Biochemist: The target is a histidine phosphatase superfamily (Branch 1) domain protein from Actinomycetes.

Its sequence is: MPTLVLVRHAQAAYNYPDRARPLTEAGRDQAARLGATLAREVGAFDVAVSSDAQRARETFAAILARAGADESWHDRSIYDGGEEEIIELARTFTGEACLIVGHEPVISYAGYILARQEDRGVADRGVPTATALVLSFEGAWEDLAPGTCAMRVFYTPPTR

The starting minibinder is: MSEFELLEAYKKRVYDALYNRMKNQEKNFSEETMEKFNEILEKILAAKSDEEVKYWIKEFKAVNKKAF

Backbone model:
């Protein structure tokens, strides 16, 4: 059953140009713990892609350090685009498990659109940093459609 | 939007997604593979239906899989 994981990047610093904002110390800890969770609960990724924003690249690297990916890259369109671009990107995927690391509100909007009605409520109001929306569906990636996914959520709150 | 406008919007989103996937990873691909990707992208622009677009998405994926 194909599985799409949509991640909001971990906590990022504020005193930088937006695309260059790095993770905070708390954000690096979130990303490491999120990576461990995804390696355990999902496993290795066949395809993984992140926004090219620094905070997304750092979150992505921490996830891949634990779970791994056969094919991975960074894509500025995830930084600049909307939820339709996220969904169309996912339709290009292959394999069993795939990852997209991006930003709010677009990650939540994409999850909300793809999730079946009984599961979508958790994405309605946005999600915290380092949250993973895990979407499972039947069929081929190119036929990924609104309302067809079961959705699970993993939260990774910052430590003090 | 008309059916034509909906198809053209779909083709643009697919084209952009596949183009970006190809370009962001172009160092991983031979010239021959890049030529095949570009041919597929042109077929997508010329497609006359959602089904033709999906056919070329699958062809893109097949070329990509052989490269890895």
């Amino acid at each position: 059953m194909p599985t799409l994981v949509l991640v909001r990047h971990a906590q990022a610093a504020y005193n930088y140009p937006d695309r260059a904002r790095p993770l905070t110390e708390a954000g690096r800890d979130q990303a490491a713990r999120l990576g461990a969770t995804l390696a355990r609960e999902v496993g290795a990724f066949d395809v993984a892609v992140s926004s090219d924003a620094q905070r997304a690249r750092e979150t992505f690297a921490a996830i891949l350090a634990r779970a791994g990916a056969d094919e991975s890259w960074h894509d500025r369109s995830i930084y600049d685009g909307g939820e339709e671009e996220i969904i169309e990107l996912a339709r290009t995927f292959t394999g069993e498990a795939c990852l997209i690391v991006g930003h709010e509100p677009v990650i939540s909007y994409a999850g909300y659109i793809l999730a079946r009605q009984e599961d979508r409520g958790v994405a309605d109001r946005g999600v915290p940093t380092a949250t993973a929306l895990v979407l499972s569906f039947e069929g081929a990636w190119e036929d990924l459609a609104p309302g067809t996914c079961a959705m699970r959520v993993f939260y990774t709150p910052p430590t003090r | 939007m008309s059916e034509f406008e909906l198809l053209e919007a779909y083709k643009k989103r697919v084209y952009d997604a596949l183009y970006n996937r190809m370009k962001n990873q172009e160092k991983n691909f031979s010239e021959e593979t890049m030529e095949k990707f570009n041919e597929i992208l042109e077929k997508i622009l010329a497609a006359k239906s959602d089904e033709e677009v999906k056919y070329w998405i699958k062809e893109f994926k097949a070329v990509n899989k052989k490269a890895f």

Structural biologist: Nothing here is measured in a lab; both the structures and the effects of substitutions are computed predictions.

Biochemist: What does N20Q do to the binder?

Structural biologist: N20, on helix 1, only grazes target D75 and S77. The variant comes out far behind in the prediction. It has no reliable docked position, so contacts cannot explain why one extra methylene costs so much.

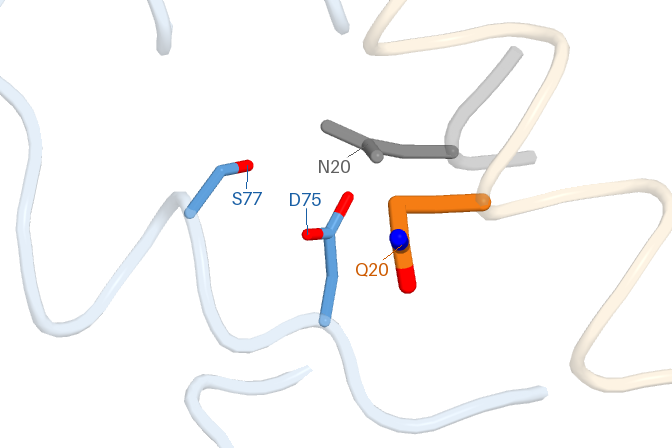
N20Q beside target D75 and S77, with the old side chain gray, the new one orange and target residues blue. Each close-up shows one of several predicted models, with close polar atoms joined by dashes; some don't hold up in repeat predictions, and the text doesn't count them.

Biochemist: And L18R?

Structural biologist: L18, also on helix 1, rests against target T92. Predicted affinity falls sharply, and the binder cannot be placed with confidence. A long, charged side chain probably fits poorly where leucine makes a nonpolar contact.

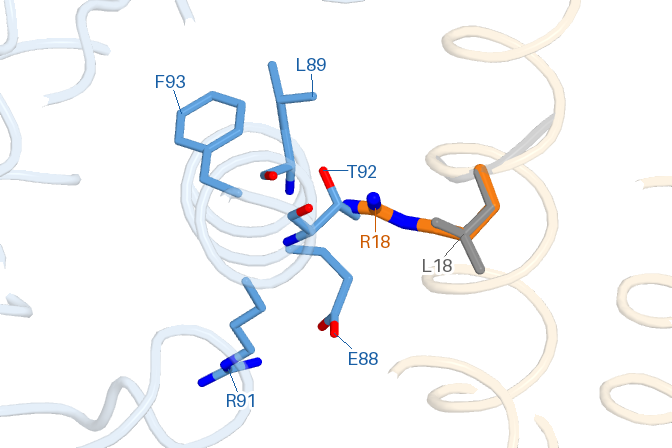
L18R overlaid on the parent's pose, near target L89, R91 and T92.

Biochemist: What about R21K together with K61R?

Structural biologist: On helix 1, R21 forms a salt bridge with target E71, lies against W73 and hydrogen-bonds to T92. On helix 3, K61 bonds to the target backbone at R91 and F93, touches T92 and T94, and pairs with E142. The variant underperforms badly in silico, with no convincing pose. Both charges are preserved, so shape or hydrogen-bond geometry likely matters at one or both sites.

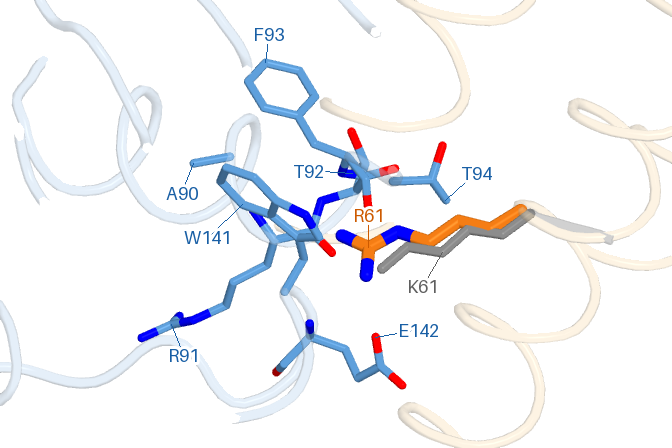
K61R overlaid on the parent's pose, near target R91, F93, T94 and E142.

Biochemist: How does K54D with K66S fare?

Structural biologist: Both are on helix 3, where K54 pairs with target D143 and K66 has no lasting contact. The modelled interface deteriorates. Binder D54 pairs with target R91 instead, and binder Y10 also bonds to R91, but binder K58 loses its salt bridge to target E142. An acid may be unwelcome beside that acidic loop, though a contribution from K66S cannot be excluded.

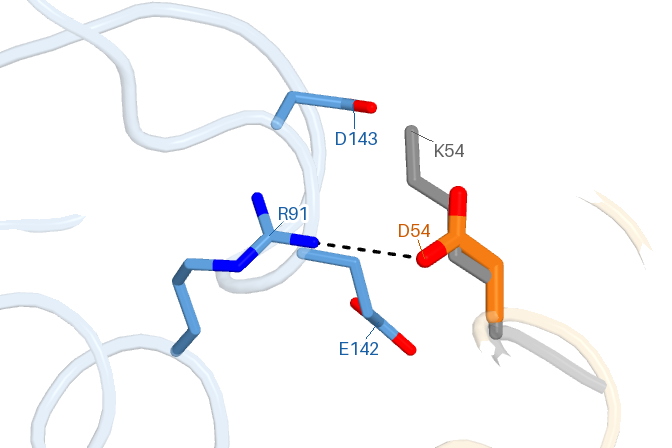
K54D with target R91, E142 and D143.

Biochemist: What happens with A17H?

Structural biologist: A17, on helix 1, sits against target E88. Predicted affinity drops steeply, and no dependable complex emerges. The helix may lie too close to the target here to accommodate a ring comfortably.

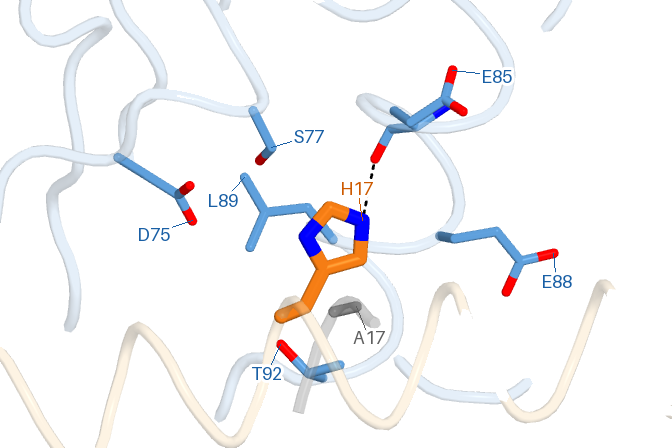
A17H among target S77, E85, E88 and L89.

Biochemist: And K58R?

Structural biologist: K58, on helix 3, lies against target E142 and forms a salt bridge with it. This variant comes out ahead in the prediction and becomes the parent sequence. Arginine keeps both interactions, and binder I57 now touches E142 too. The broader guanidinium group may seat the helix better against that loop.

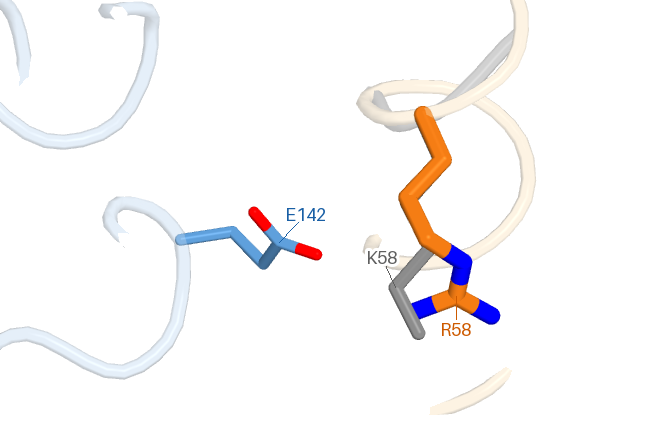
K58R beside target E142.

Biochemist: What does the same exchange do at position 54, K54R?

Structural biologist: K54 has its salt bridge to target D143. The variant underperforms the new parent sequence in silico. Arginine retains the bridge, while binder V14 loses contact with target E88. That could reflect a small shift of the binder, but the local contacts offer no explanation.

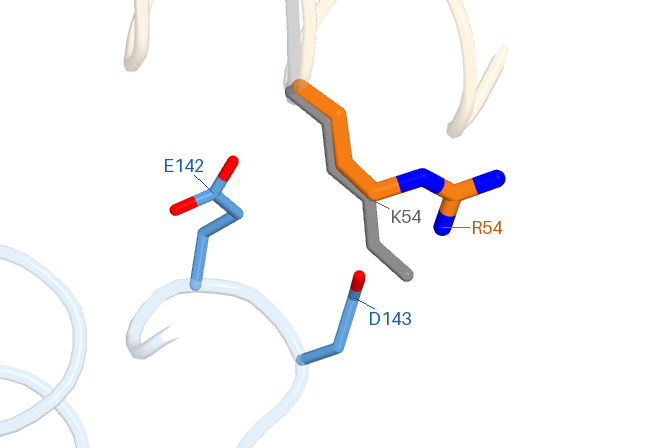
K54R with target E142 and D143.

Biochemist: How about Y10R with F68L?

Structural biologist: Y10, on helix 1, only brushes target E88, and F68, at the binder's tail, leans on target E71. The modelled interface improves, so both substitutions join the parent sequence. R10 forms a salt bridge with E88, despite the target's positive R91 nearby, and L68 keeps the E71 contact. Binder R13 gains a bridge to target E84 and contact with E85, although binder A17 leaves E88 and binder R21 loses one bond to target T92. Better charge matching along the acidic target helix is a plausible cause, but neither substitution is tested alone.

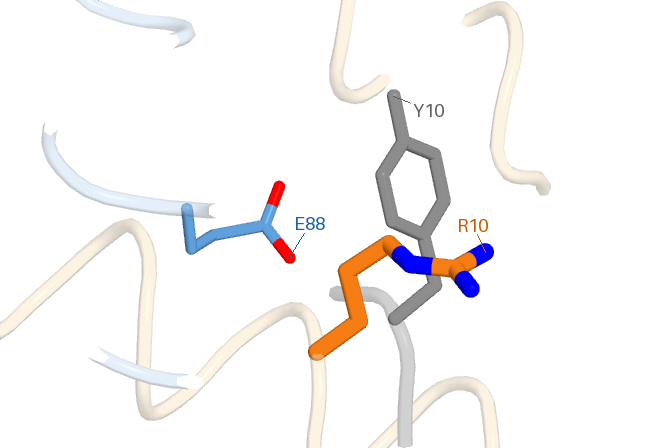
Y10R beside target E88.

Biochemist: What comes of N20E with K61M?

Structural biologist: N20 now hydrogen-bonds to target D75, while K61 holds the target backbone at R91 and F93 and pairs with E142. The variant lands far behind in the prediction, without a trustworthy pose. Glutamate may repel D75, and methionine cannot donate lysine's hydrogen bonds; either or both could be responsible.

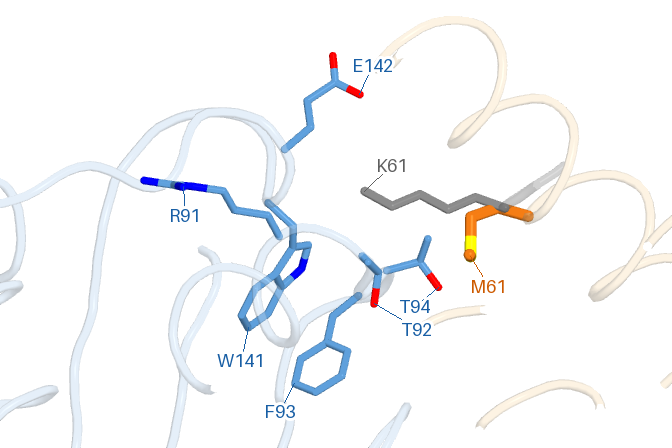
K61M near target R91, T92, F93 and E142.

Biochemist: And Q25K with N64H?

Structural biologist: Q25 on helix 1 and N64 on helix 3 both hydrogen-bond to target E71, and Q25 also touches target W73. Predicted affinity falls. H64 keeps its bond, but K25 bonds to the backbone of target D70 instead and leaves W73. Binder R13 loses its bridge to target E84, and binder N20 its bond to target D75. Helix 1 seems to shift, though the two substitutions cannot be separated.

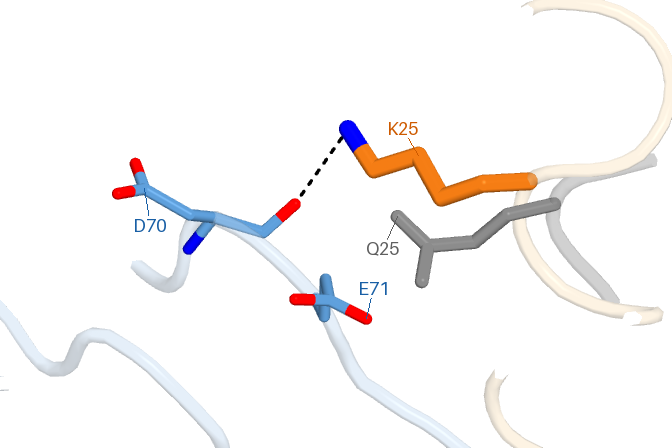
Q25K near target D70 and E71, with the parent overlaid on the variant's pose.

Biochemist: What about N20L with R21D?

Structural biologist: N20 bonds to target D75, and R21 engages target E71, W73 and the T92 backbone. In silico, the pair underperforms by a wide margin, and its placement is uncertain. Leucine's side chain cannot hydrogen-bond, and aspartate would face E71 with a like charge, so both are plausible liabilities.

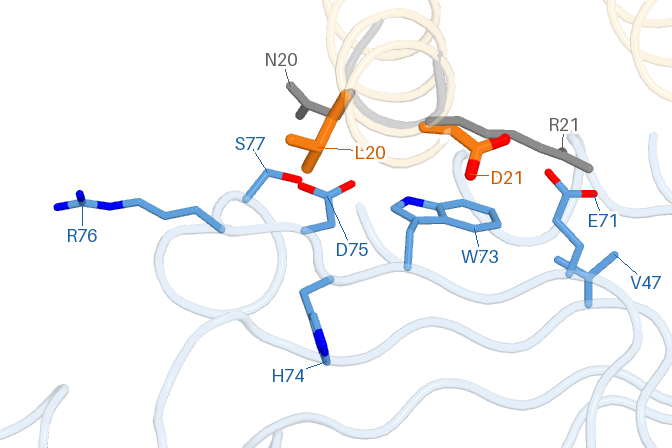
R21D and N20L overlaid on the parent's pose, near target E71, W73 and D75.

Biochemist: What does N64R do?

Structural biologist: N64 makes a hydrogen bond to target E71. The modelled interface deteriorates severely. R64 forms a salt bridge with E71, and binder R58 gains one with target D143, but binder R13 loses its bridge to target E84 and binder N20 leaves target D75. Making room for the longer side chain may displace helix 1, outweighing the new charge pairs.

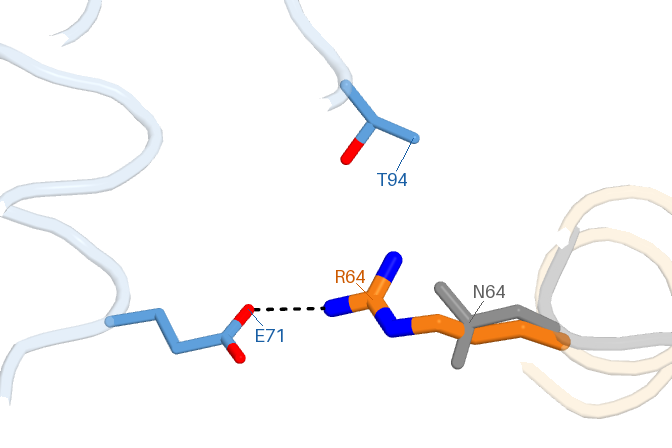
N64R near target E71 and T94, with the parent overlaid on the variant's pose.

Biochemist: And A17H combined with R58K?

Structural biologist: A17 now nestles against target L89, and R58 pairs with target E142. The combination comes out far behind in the prediction. H17 hydrogen-bonds to target S77 and E85 and touches E88 and L89, while K58 keeps the E142 bridge, so the contacts alone do not explain it. Each residue is disfavored in an earlier single comparison, and crowding at position 17 may cost more than its new bonds return.

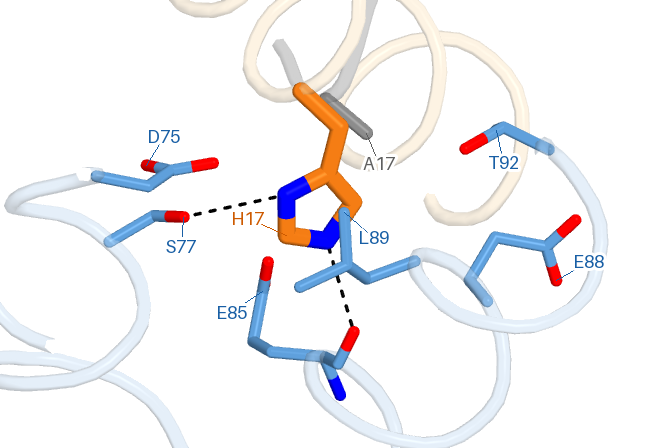
A17H with target S77, E85, E88 and L89.

Biochemist: What about A17E?

Structural biologist: The alanine again starts against target L89. Predicted affinity plunges, and the binder finds no reliable position. Glutamate adds bulk and negative charge near target D75 and E85, which fits the idea that this site needs a small side chain.

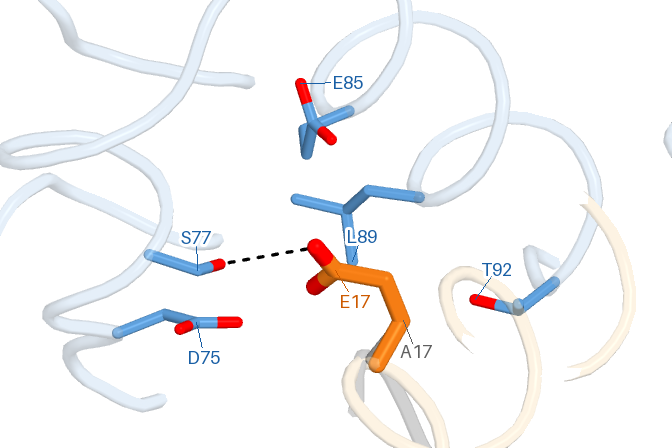
A17E among target D75, S77, E85 and L89.

Biochemist: How does Q25A fare?

Structural biologist: Q25 bonds to target E71 and lies against both E71 and W73. The variant strongly underperforms in silico. Alanine makes no persistent contact, and binder K61 stops packing against target F93, although binder R21 gains a bond to target T94. Glutamine's reach and amide probably help anchor this end of helix 1.

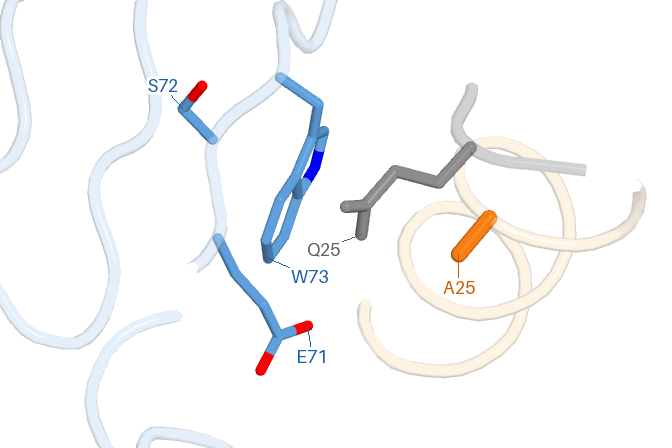
Q25A beside target E71, S72 and W73.

Biochemist: And K61H?

Structural biologist: K61 bonds to the target backbone at R91 and F93, touches T92 through T94, and pairs with E142. Predicted affinity rises, and H61 enters the parent sequence. Histidine bonds to the backbone of target T92 and rests on T94, with no salt bridge. Those sparser contacts do not explain the gain; perhaps a compact, mostly neutral ring is easier to bury than lysine.

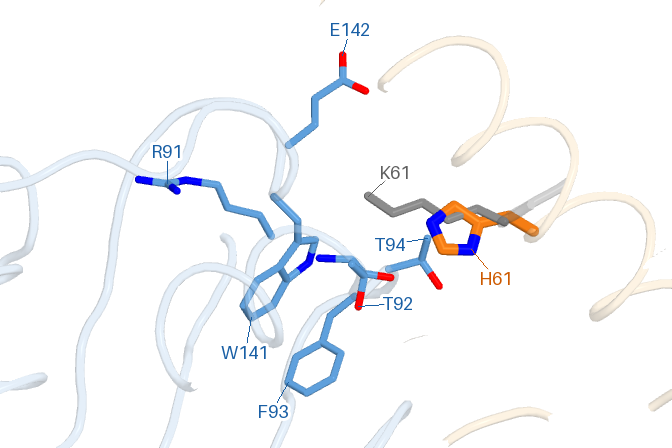
K61H near target T92, F93, T94 and E142.

Biochemist: What happens with R13F?

Structural biologist: R13, on helix 1, forms salt bridges with target E84 and E85 and touches E88. The modelled interface deteriorates drastically, leaving no credible pose. Phenylalanine likely fails because it offers those carboxylates neither positive charge nor hydrogen bonds.

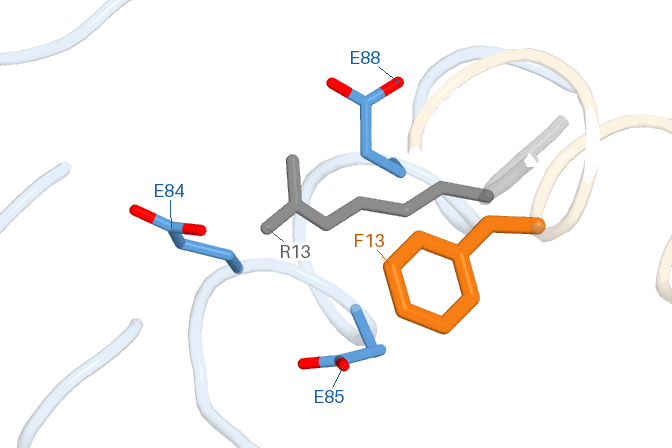
R13F with target E84, E85 and E88.

Biochemist: Which design is best overall?

Structural biologist: The one carrying Y10R, K58R, K61H and F68L. It comes out far ahead of the start in the prediction, with a confidently modelled interface.

Its sequence is: MSEFELLEARKKRVYDALYNRMKNQEKNFSEETMEKFNEILEKILAAKSDEEVKYWIREFHAVNKKAL

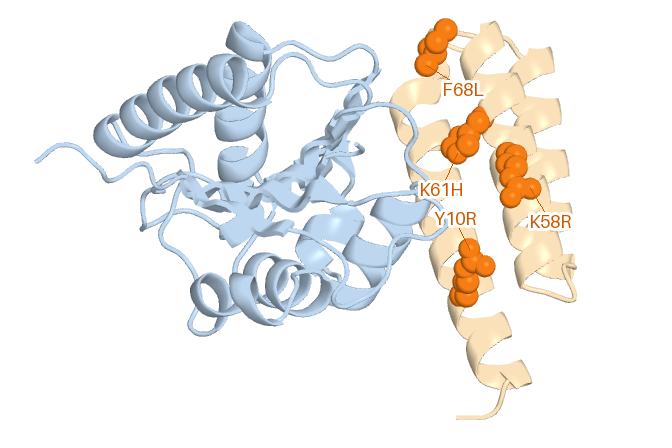
The final complex, with the target pale blue, the binder pale orange and side chains that differ from the start as orange spheres.

Biochemist: So what does this target want from a binder?

Structural biologist: The predictions favor carefully placed positive and polar groups against a largely acidic surface. On binder helix 1, that means arginines at 10 and 13 facing target E84, E85 and E88, a small alanine at 17 against L89, and leucine at 18 against T92. Further along, they favor binder N20 at target D75, with binder R21 and Q25 engaging target E71 and W73.

On helix 3, they favor lysine at 54 for target D143, arginine at 58 for E142, histidine at 61 beside T92 and T94, and a short amide at 64 for E71. Leucine is compatible with the tail position, 68, though the evidence there, as at 10 and 21, comes only from paired substitutions.

They disfavor bulk at 17, arginine at 18 or 64, a longer side chain at 20, and stripping the polar group from 13 or 25. Extra positive charge helps the modelled interface only where the side chain also seems to fit.